Nanobody design against a DUF4242 domain-containing protein

The binder covers a surface formed mostly by two loops of the target, each containing proline and hydrophobic side chains, with helices and strands at the edges. The target is a DUF4242 domain-containing protein from Pseudomonadota, and the binder is a 122-residue nanobody. Every structure and binding outcome here is computed, not measured.

Target sequence: MPQYMVERHLPGITPEQLTAAASRAKQVTAKLTNEGKPVRYLRSTFVPSEEKCFCLFEAPSAERVREANVLAEIPLLRITEVAHIAADDLA

Starting nanobody: QVQLQESGGGLVQPGGSLTLSCAASGYTIEYYAMGWFRQAPGKENEGVAAIYTETGRTTYADSVKGRFTISRDNAKDTVYLRMNSLKPEDTAIYYCASGLFLTLDPSEYRYWGQGTQVTVSS

Predicted complex (target, then binder):
């Protein structure tokens, strides 16, 4: 399945709020998947200096990721299809 | 600089109506949650109503459900609280606040206005 990056601006977020939001994203995506709507929360990268979070999802479409985000109710600026290059995949 | 400014408070008779406004500057409310909170003398700050401004989903304290309506105008960065069937126990300083998530827990809100007084008495 394609991967999507969700960009979020989260001014003033605390570590506790960040963990709770991540847990909610995990729960919502697991629930949708169990209901036959595949979407998987992979990880988040938080940038403290900009108060931004970049959250990675695997889903058949951006619309599925948006559906998960509506249920999770986490601030969202944009959703972008992405591809990754990992060092472990290189010679 | 984020600023929240409440307006519309005042003195009203029991059973009356009042609409509060909260104008945000330096802040785009559309991506976040907005809430109304109140504090009566000698009482703790309590959540009254909150709205997730992108979708318009709302939550209300049981004590105001059916009487109060929170709404937003994202183009004006403004949130409203329409209060109907007002009771003496609604007397309080009302605060507008902004945070990241839809909740009535005041500890989850980062930006706060200065408050506007609502007094319900005969």
């Amino acid at each position: 399945m394609p991967q999507y990056m969700v960009e979020r601006h989260l001014p003033g977020i605390t570590p506790e709020q960040l963990t709770a939001a991540a847990s909610r994203a995990k729960q919502v995506t697991a629930k949708l998947t169990n209901e036959g709507k595949p979407v998987r929360y992979l990880r988040s990268t938080f940038v403290p200096s900009e108060e931004k979070c970049f959250c990675l999802f695997e889903a058949p479409s951006a619309e599925r990721v948006r559906e998960a985000n509506v249920l999770a109710e986490i601030p969202l600026l944009r959703i972008t299809e992405v591809a990754h290059i990992a060092a472990d995949d290189l010679a | 600089q984020v600023q929240l400014q409440e307006s519309g408070g005042g003195l009203v008779q029991p059973g009356g109506s009042l609409t509060l406004s909260c104008a945000a500057s330096g802040y785009t409310i559309e991506y976040y949650a907005m809430g109304w909170f109140r504090q009566a003398p000698g009482k703790e700050n309590e959540g009254v109503a909150a709205i997730y401004t992108e979708t318009g989903r709302t939550t209300y304290a049981d004590s105001v459900k059916g009487r109060f309506t929170i709404s937003r105008d994202n183009a004006k960065d403004t949130v409203y609280l329409r209060m109907n069937s007002l009771k003496p126990e609604d007397t309080a300083i009302y605060y507008c606040a902004s945070g990241l998530f839809l909740t009535l827990d005041p500890s989850e809100y980062r930006y706060w206005g200065q408050g506007t007084q609502v007094t319900v008495s005969s």

Numbering runs sequentially along each chain, not by an antibody scheme. Each round edits the binder and is compared with the reference, the best design so far.

Round 1 is R57→A: predicted binding deteriorates versus the reference. R57, in CDR2, lies against target E73 and forms a salt bridge with it. Alanine offers neither the reach nor the charge, and the complex has no reliable pose. R57 stays.

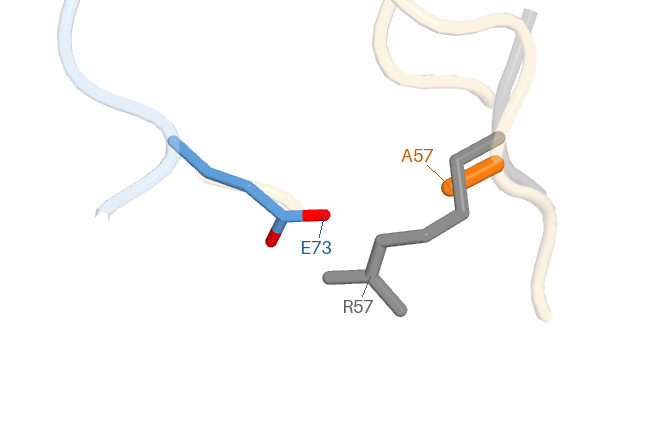
R57→A beside target E73, with the old side chain gray, the new one orange and target residues blue. Only one of the repeated predictions is pictured each time, with dashes for its possible hydrogen bonds; the discussion ignores those that don't recur across predictions.

If we introduce Y32→L in round 2, we see looser predicted binding. This CDR1 tyrosine hydrogen-bonds to target H9, including its backbone, and rests on P11 and P75. Leucine has no polar group, which may be why its placement is uncertain. The edit is dropped.

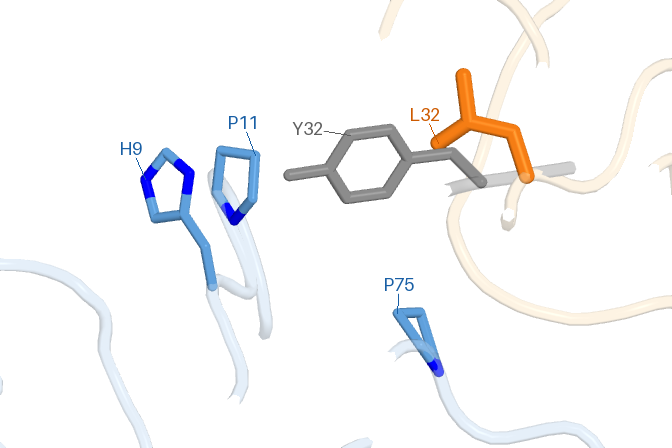
Y32→L with target H9, P11 and P75.

In round 3, F101→M produces much looser predicted binding than the reference. F101, in CDR3, nestles among target I13, Q17, A21, I74 and P75, a largely hydrophobic patch. Flexible methionine probably cannot stand in for the flat ring, and no dependable pose emerges. F101 stays.

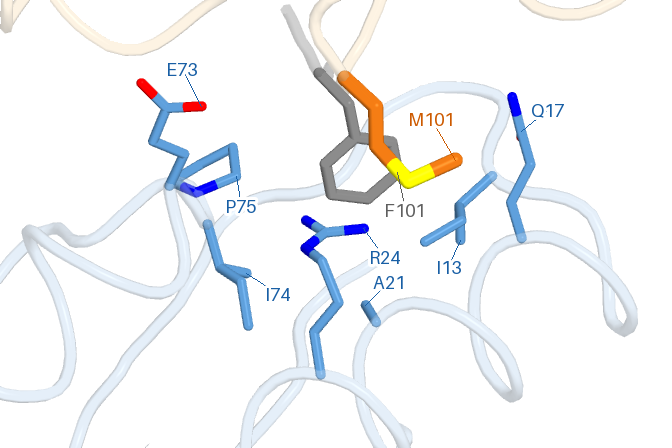
F101→M among target I13, Q17, A21, I74 and P75.

Round 4 substitutes L100→I and is predicted to roughly match the reference. Isoleucine meets target L10, I13 and P75 just as leucine does, although binder R57 loses its packing against E73, and F101 against I74 and P75. The edit is not kept.

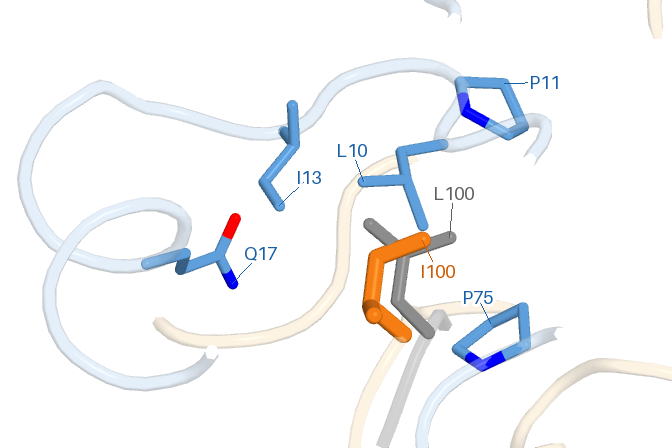
L100→I with target L10, I13 and P75.

Round 5 is Y31→F/E108→T/R110→N: predicted binding holds about steady. Binder position 31 shifts from target L77 to L76. T108 only grazes Q17, to which glutamate hydrogen-bonded. N110 trades packing on P11 and G12 and a salt bridge with target E51 for a hydrogen bond to the P11 backbone. The lost polar contacts seem dispensable or compensated, and the reference stands.

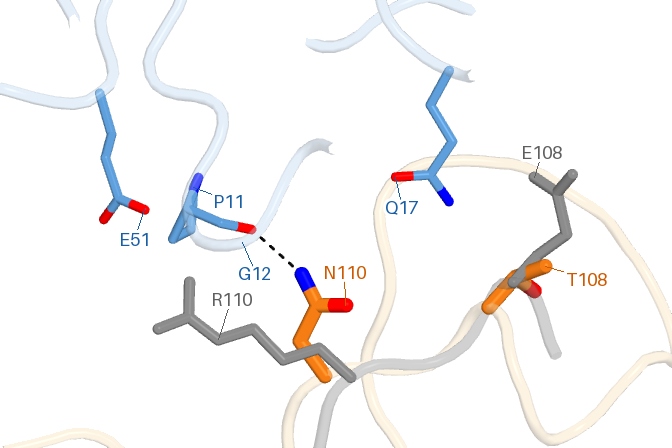
R110→N and E108→T with target P11, G12, Q17 and E51.

With F101→H in round 6, we see much looser predicted binding and no trustworthy pose. Histidine keeps a ring, but a smaller, polar one that probably suits the patch around target I13, A21 and I74 poorly. It is discarded.

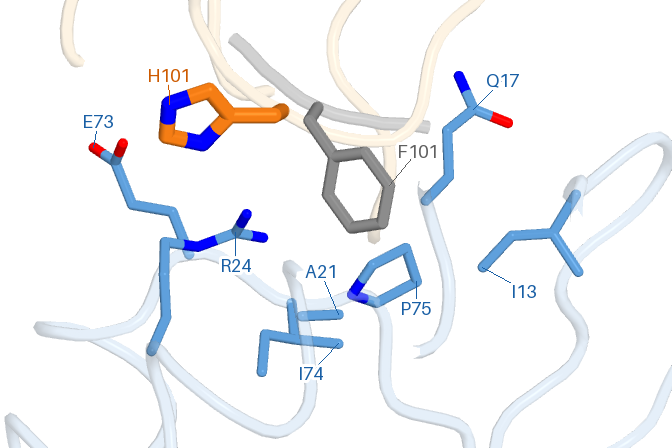
F101→H among target I13, A21, I74 and P75.

In round 7, L100→N produces tighter predicted binding than the reference. Asparagine keeps contact with target L10, gives up I13 and P75, and hydrogen-bonds to the P11 backbone. Satisfying that backbone plausibly outweighs the lost packing, even as binder Y32, F101 and R110 also shed some contact. This becomes the reference.

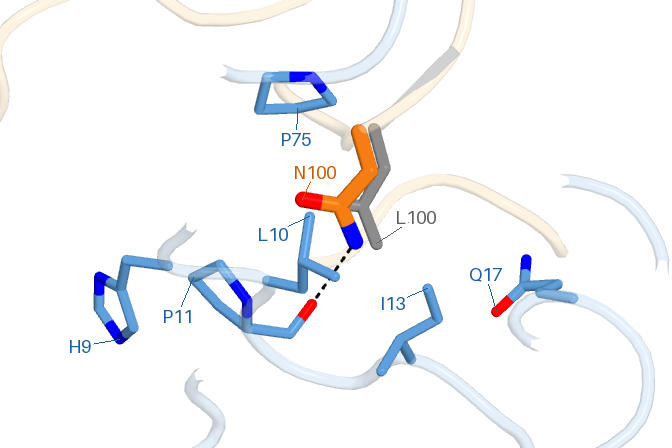
L100→N with target L10, P11, I13 and P75.

Round 8 substitutes Y52→F and is predicted to outperform the reference. Removing the hydroxyl in CDR2 costs a hydrogen bond to the backbone of target I74, but the ring now lies against I74 and P75 as well as E73. Binder T55 also gains a hydrogen bond to E73, so a closer fit is the likely benefit. F52 is carried forward.

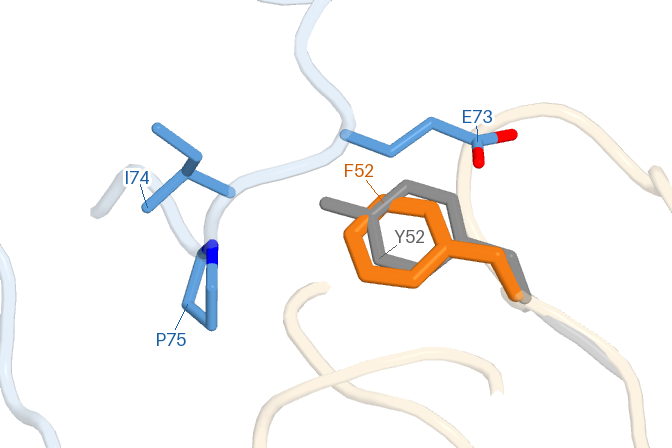
Y52→F with target E73, I74 and P75.

Round 9 is Y32→R/E54→A/R110→H: predicted binding improves over the reference. R32 preserves the hydrogen bond to the target H9 backbone and contact with P75, but leaves P11. A54 sits against V70, whereas glutamate only brushed R66 and N69. H110 adds G12 and a backbone hydrogen bond to its contact with P11.

Binder Y31 also moves off L77 onto V70 and P75 and hydrogen-bonds to target R66, while F52 and R57 lose some packing. No single edit can be credited, and all three are kept.

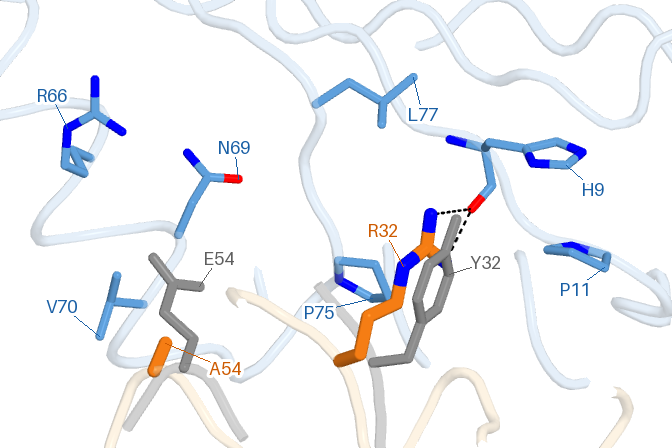
Y32→R and E54→A with target H9, P11, R66, V70 and P75.

If we introduce D105→R in round 10, we see essentially steady predicted binding. Neither side chain at this CDR3 position makes lasting contact with the target, which probably explains why reversing the charge matters little. D105 stays.

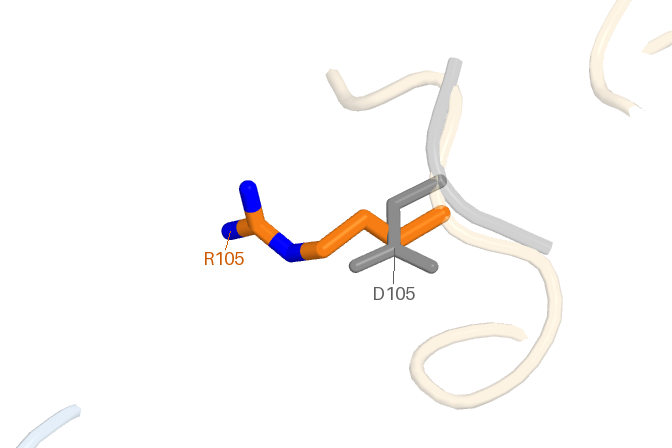
D105→R, with no target residue close enough to be drawn.

In round 11, F52→R/N100→F produces much looser predicted binding than the reference, with no reliable pose. The pair removes the ring against target E73 and the asparagine bonded to the P11 backbone. Crowding at position 100 is plausible, but either edit could be responsible. Both are dropped.

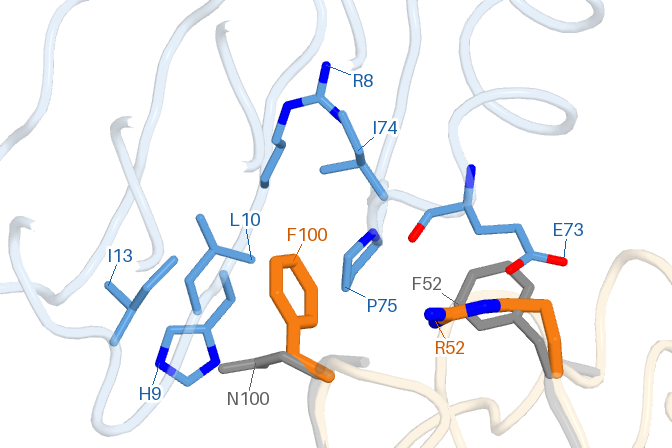
N100→F and F52→R, laid onto the earlier design's pose, with target H9, L10, E73 and P75.

Round 12 substitutes F101→W and is predicted to underperform the reference. Tryptophan retains target I13, A21 and P75 and reaches Q17, but loses I74, while binder Y31 slips off P75. The larger ring seems to fit less well, though it does less harm than methionine or histidine did earlier. F101 stays.

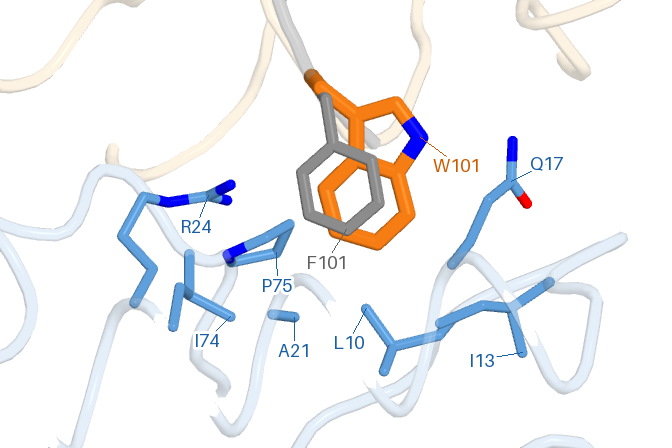
F101→W among target I13, Q17, A21, I74 and P75.

Round 13 is Y31→A/R32→Y: predicted binding deteriorates versus the reference. Tyrosine at 32 makes the same contacts as arginine. A31, however, loses target R66 and V70 and scarcely reaches P75 and L76, and binder A54 also leaves V70. That points to position 31, without isolating it. Neither edit is kept.

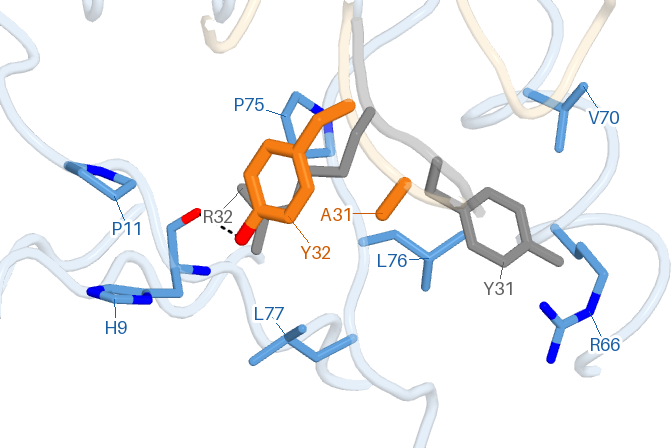
R32→Y and Y31→A with target H9, R66, V70, P75 and L76.

With E108→D/Y111→V in round 14, we see little change in predicted binding. The shorter aspartate hydrogen-bonds to target Q17, which glutamate now only skims, while valine gives up the tyrosine's contact with P11. Gain and loss may cancel, and the reference stands.

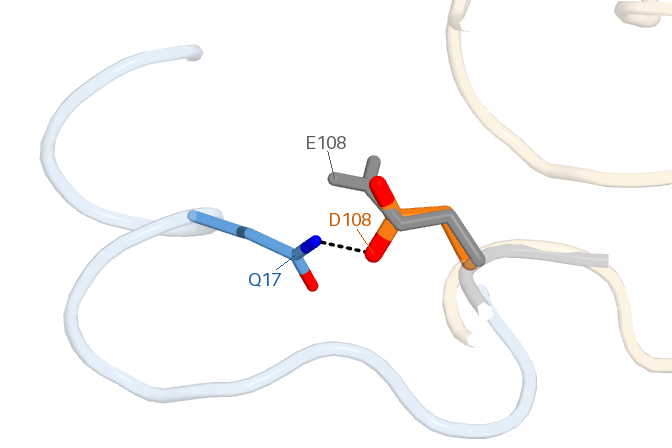
E108→D beside target Q17.

In round 15, R57→I/F101→L produces much looser predicted binding than the reference, and the pose is uncertain. Isoleucine cannot form the salt bridge with target E73, and leucine lacks the ring that spans I13, A21, I74 and P75. Both losses may contribute, and the pair is discarded.

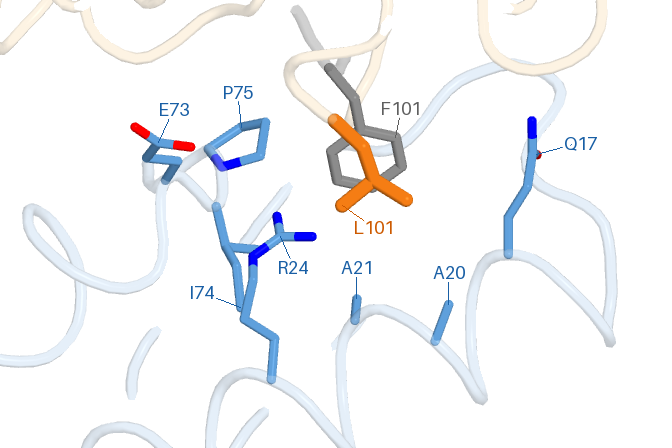
F101→L with target A21, I74 and P75.

Round 16 substitutes T53→S/E108→D and is predicted to outperform the reference. D108 again hydrogen-bonds to target Q17, this time with binder Y111 retained. Position 53 has no stable target contact before or after, so contacts cannot explain any part serine plays. The two are carried forward together.

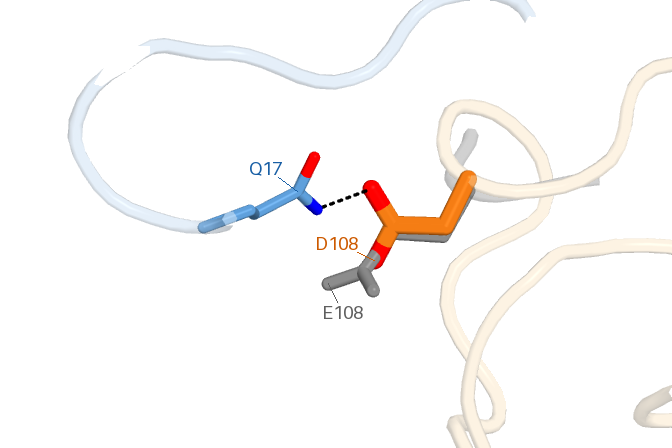
E108→D beside target Q17.

Round 17 is F101→L/D108→E/Y111→E: predicted binding deteriorates sharply versus the reference. L101 touches only target Q17, abandoning the hydrophobic patch. E108 meets Q17 without the hydrogen bond, E111 loses the tyrosine's faint contact with H9 and P11, and binder A54 leaves V70. Earlier rounds make the missing phenylalanine the main suspect. None is kept.

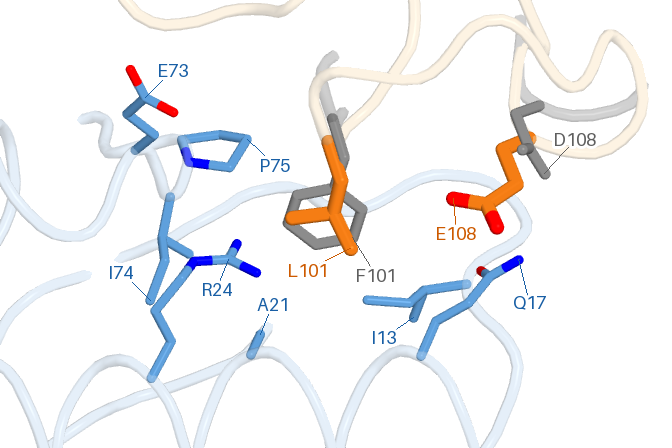
F101→L and D108→E with target I13, Q17, A21, I74 and P75.

If we introduce Y31→I in round 18, we see much looser predicted binding. Isoleucine still meets target P75 and L76 but loses V70 and the hydrogen bond to R66, and binder F101 loses I74. Hydrophobic bulk alone apparently cannot replace the tyrosine's reach and hydroxyl. Y31 stays.

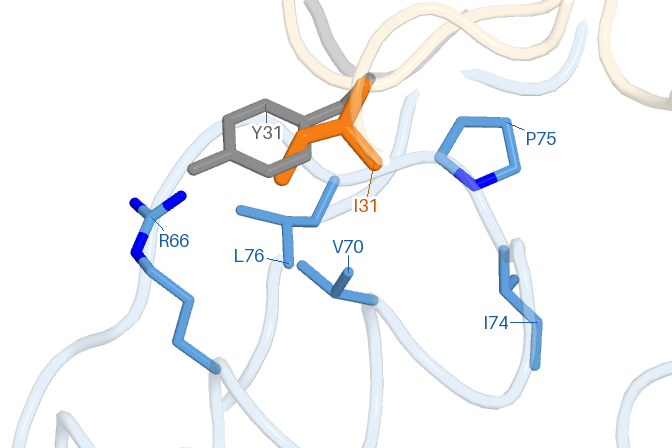
Y31→I with target R66, V70, I74, P75 and L76.

The best design is that of round 16, carrying Y32→R/Y52→F/T53→S/E54→A/L100→N/E108→D/R110→H. It has a confidently modelled interface and is predicted to bind far better than the start.

Final nanobody: QVQLQESGGGLVQPGGSLTLSCAASGYTIEYRAMGWFRQAPGKENEGVAAIFSATGRTTYADSVKGRFTISRDNAKDTVYLRMNSLKPEDTAIYYCASGNFLTLDPSDYHYWGQGTQVTVSS

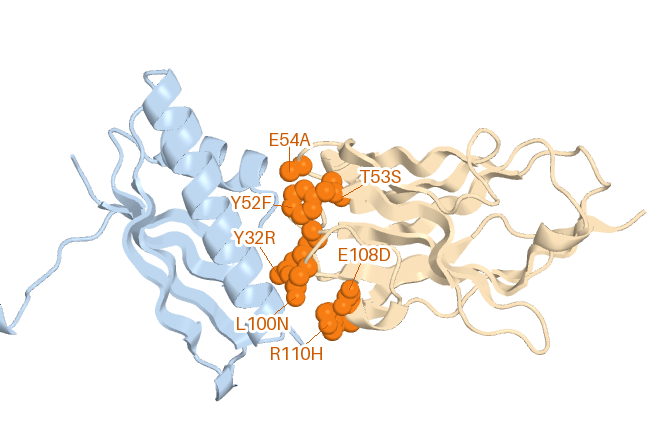
The whole final complex, with the target pale blue, the binder pale orange and side chains that differ from the start as orange spheres.

The predictions favor, above all, phenylalanine at binder position 101, against target I13, A21, I74 and P75. They also favor tyrosine at 31, bridging R66 and the surface of V70, P75 and L76. Target E73 is best met by binder F52, a hydrogen bond from T55 and the positive charge of R57.

Along the target's H9 to G12 stretch, they favor side chains that hydrogen-bond to the backbone: arginine or tyrosine at 32, asparagine at 100 and histidine at 110. Alanine at 54 against V70 and aspartate at 108 against Q17 fit well, though they, like H110, were only tested alongside other edits.

The changes to avoid, on these predictions, are smaller, larger or more polar replacements for F101, aliphatic side chains at 31 or 32, and loss of the charge at 57.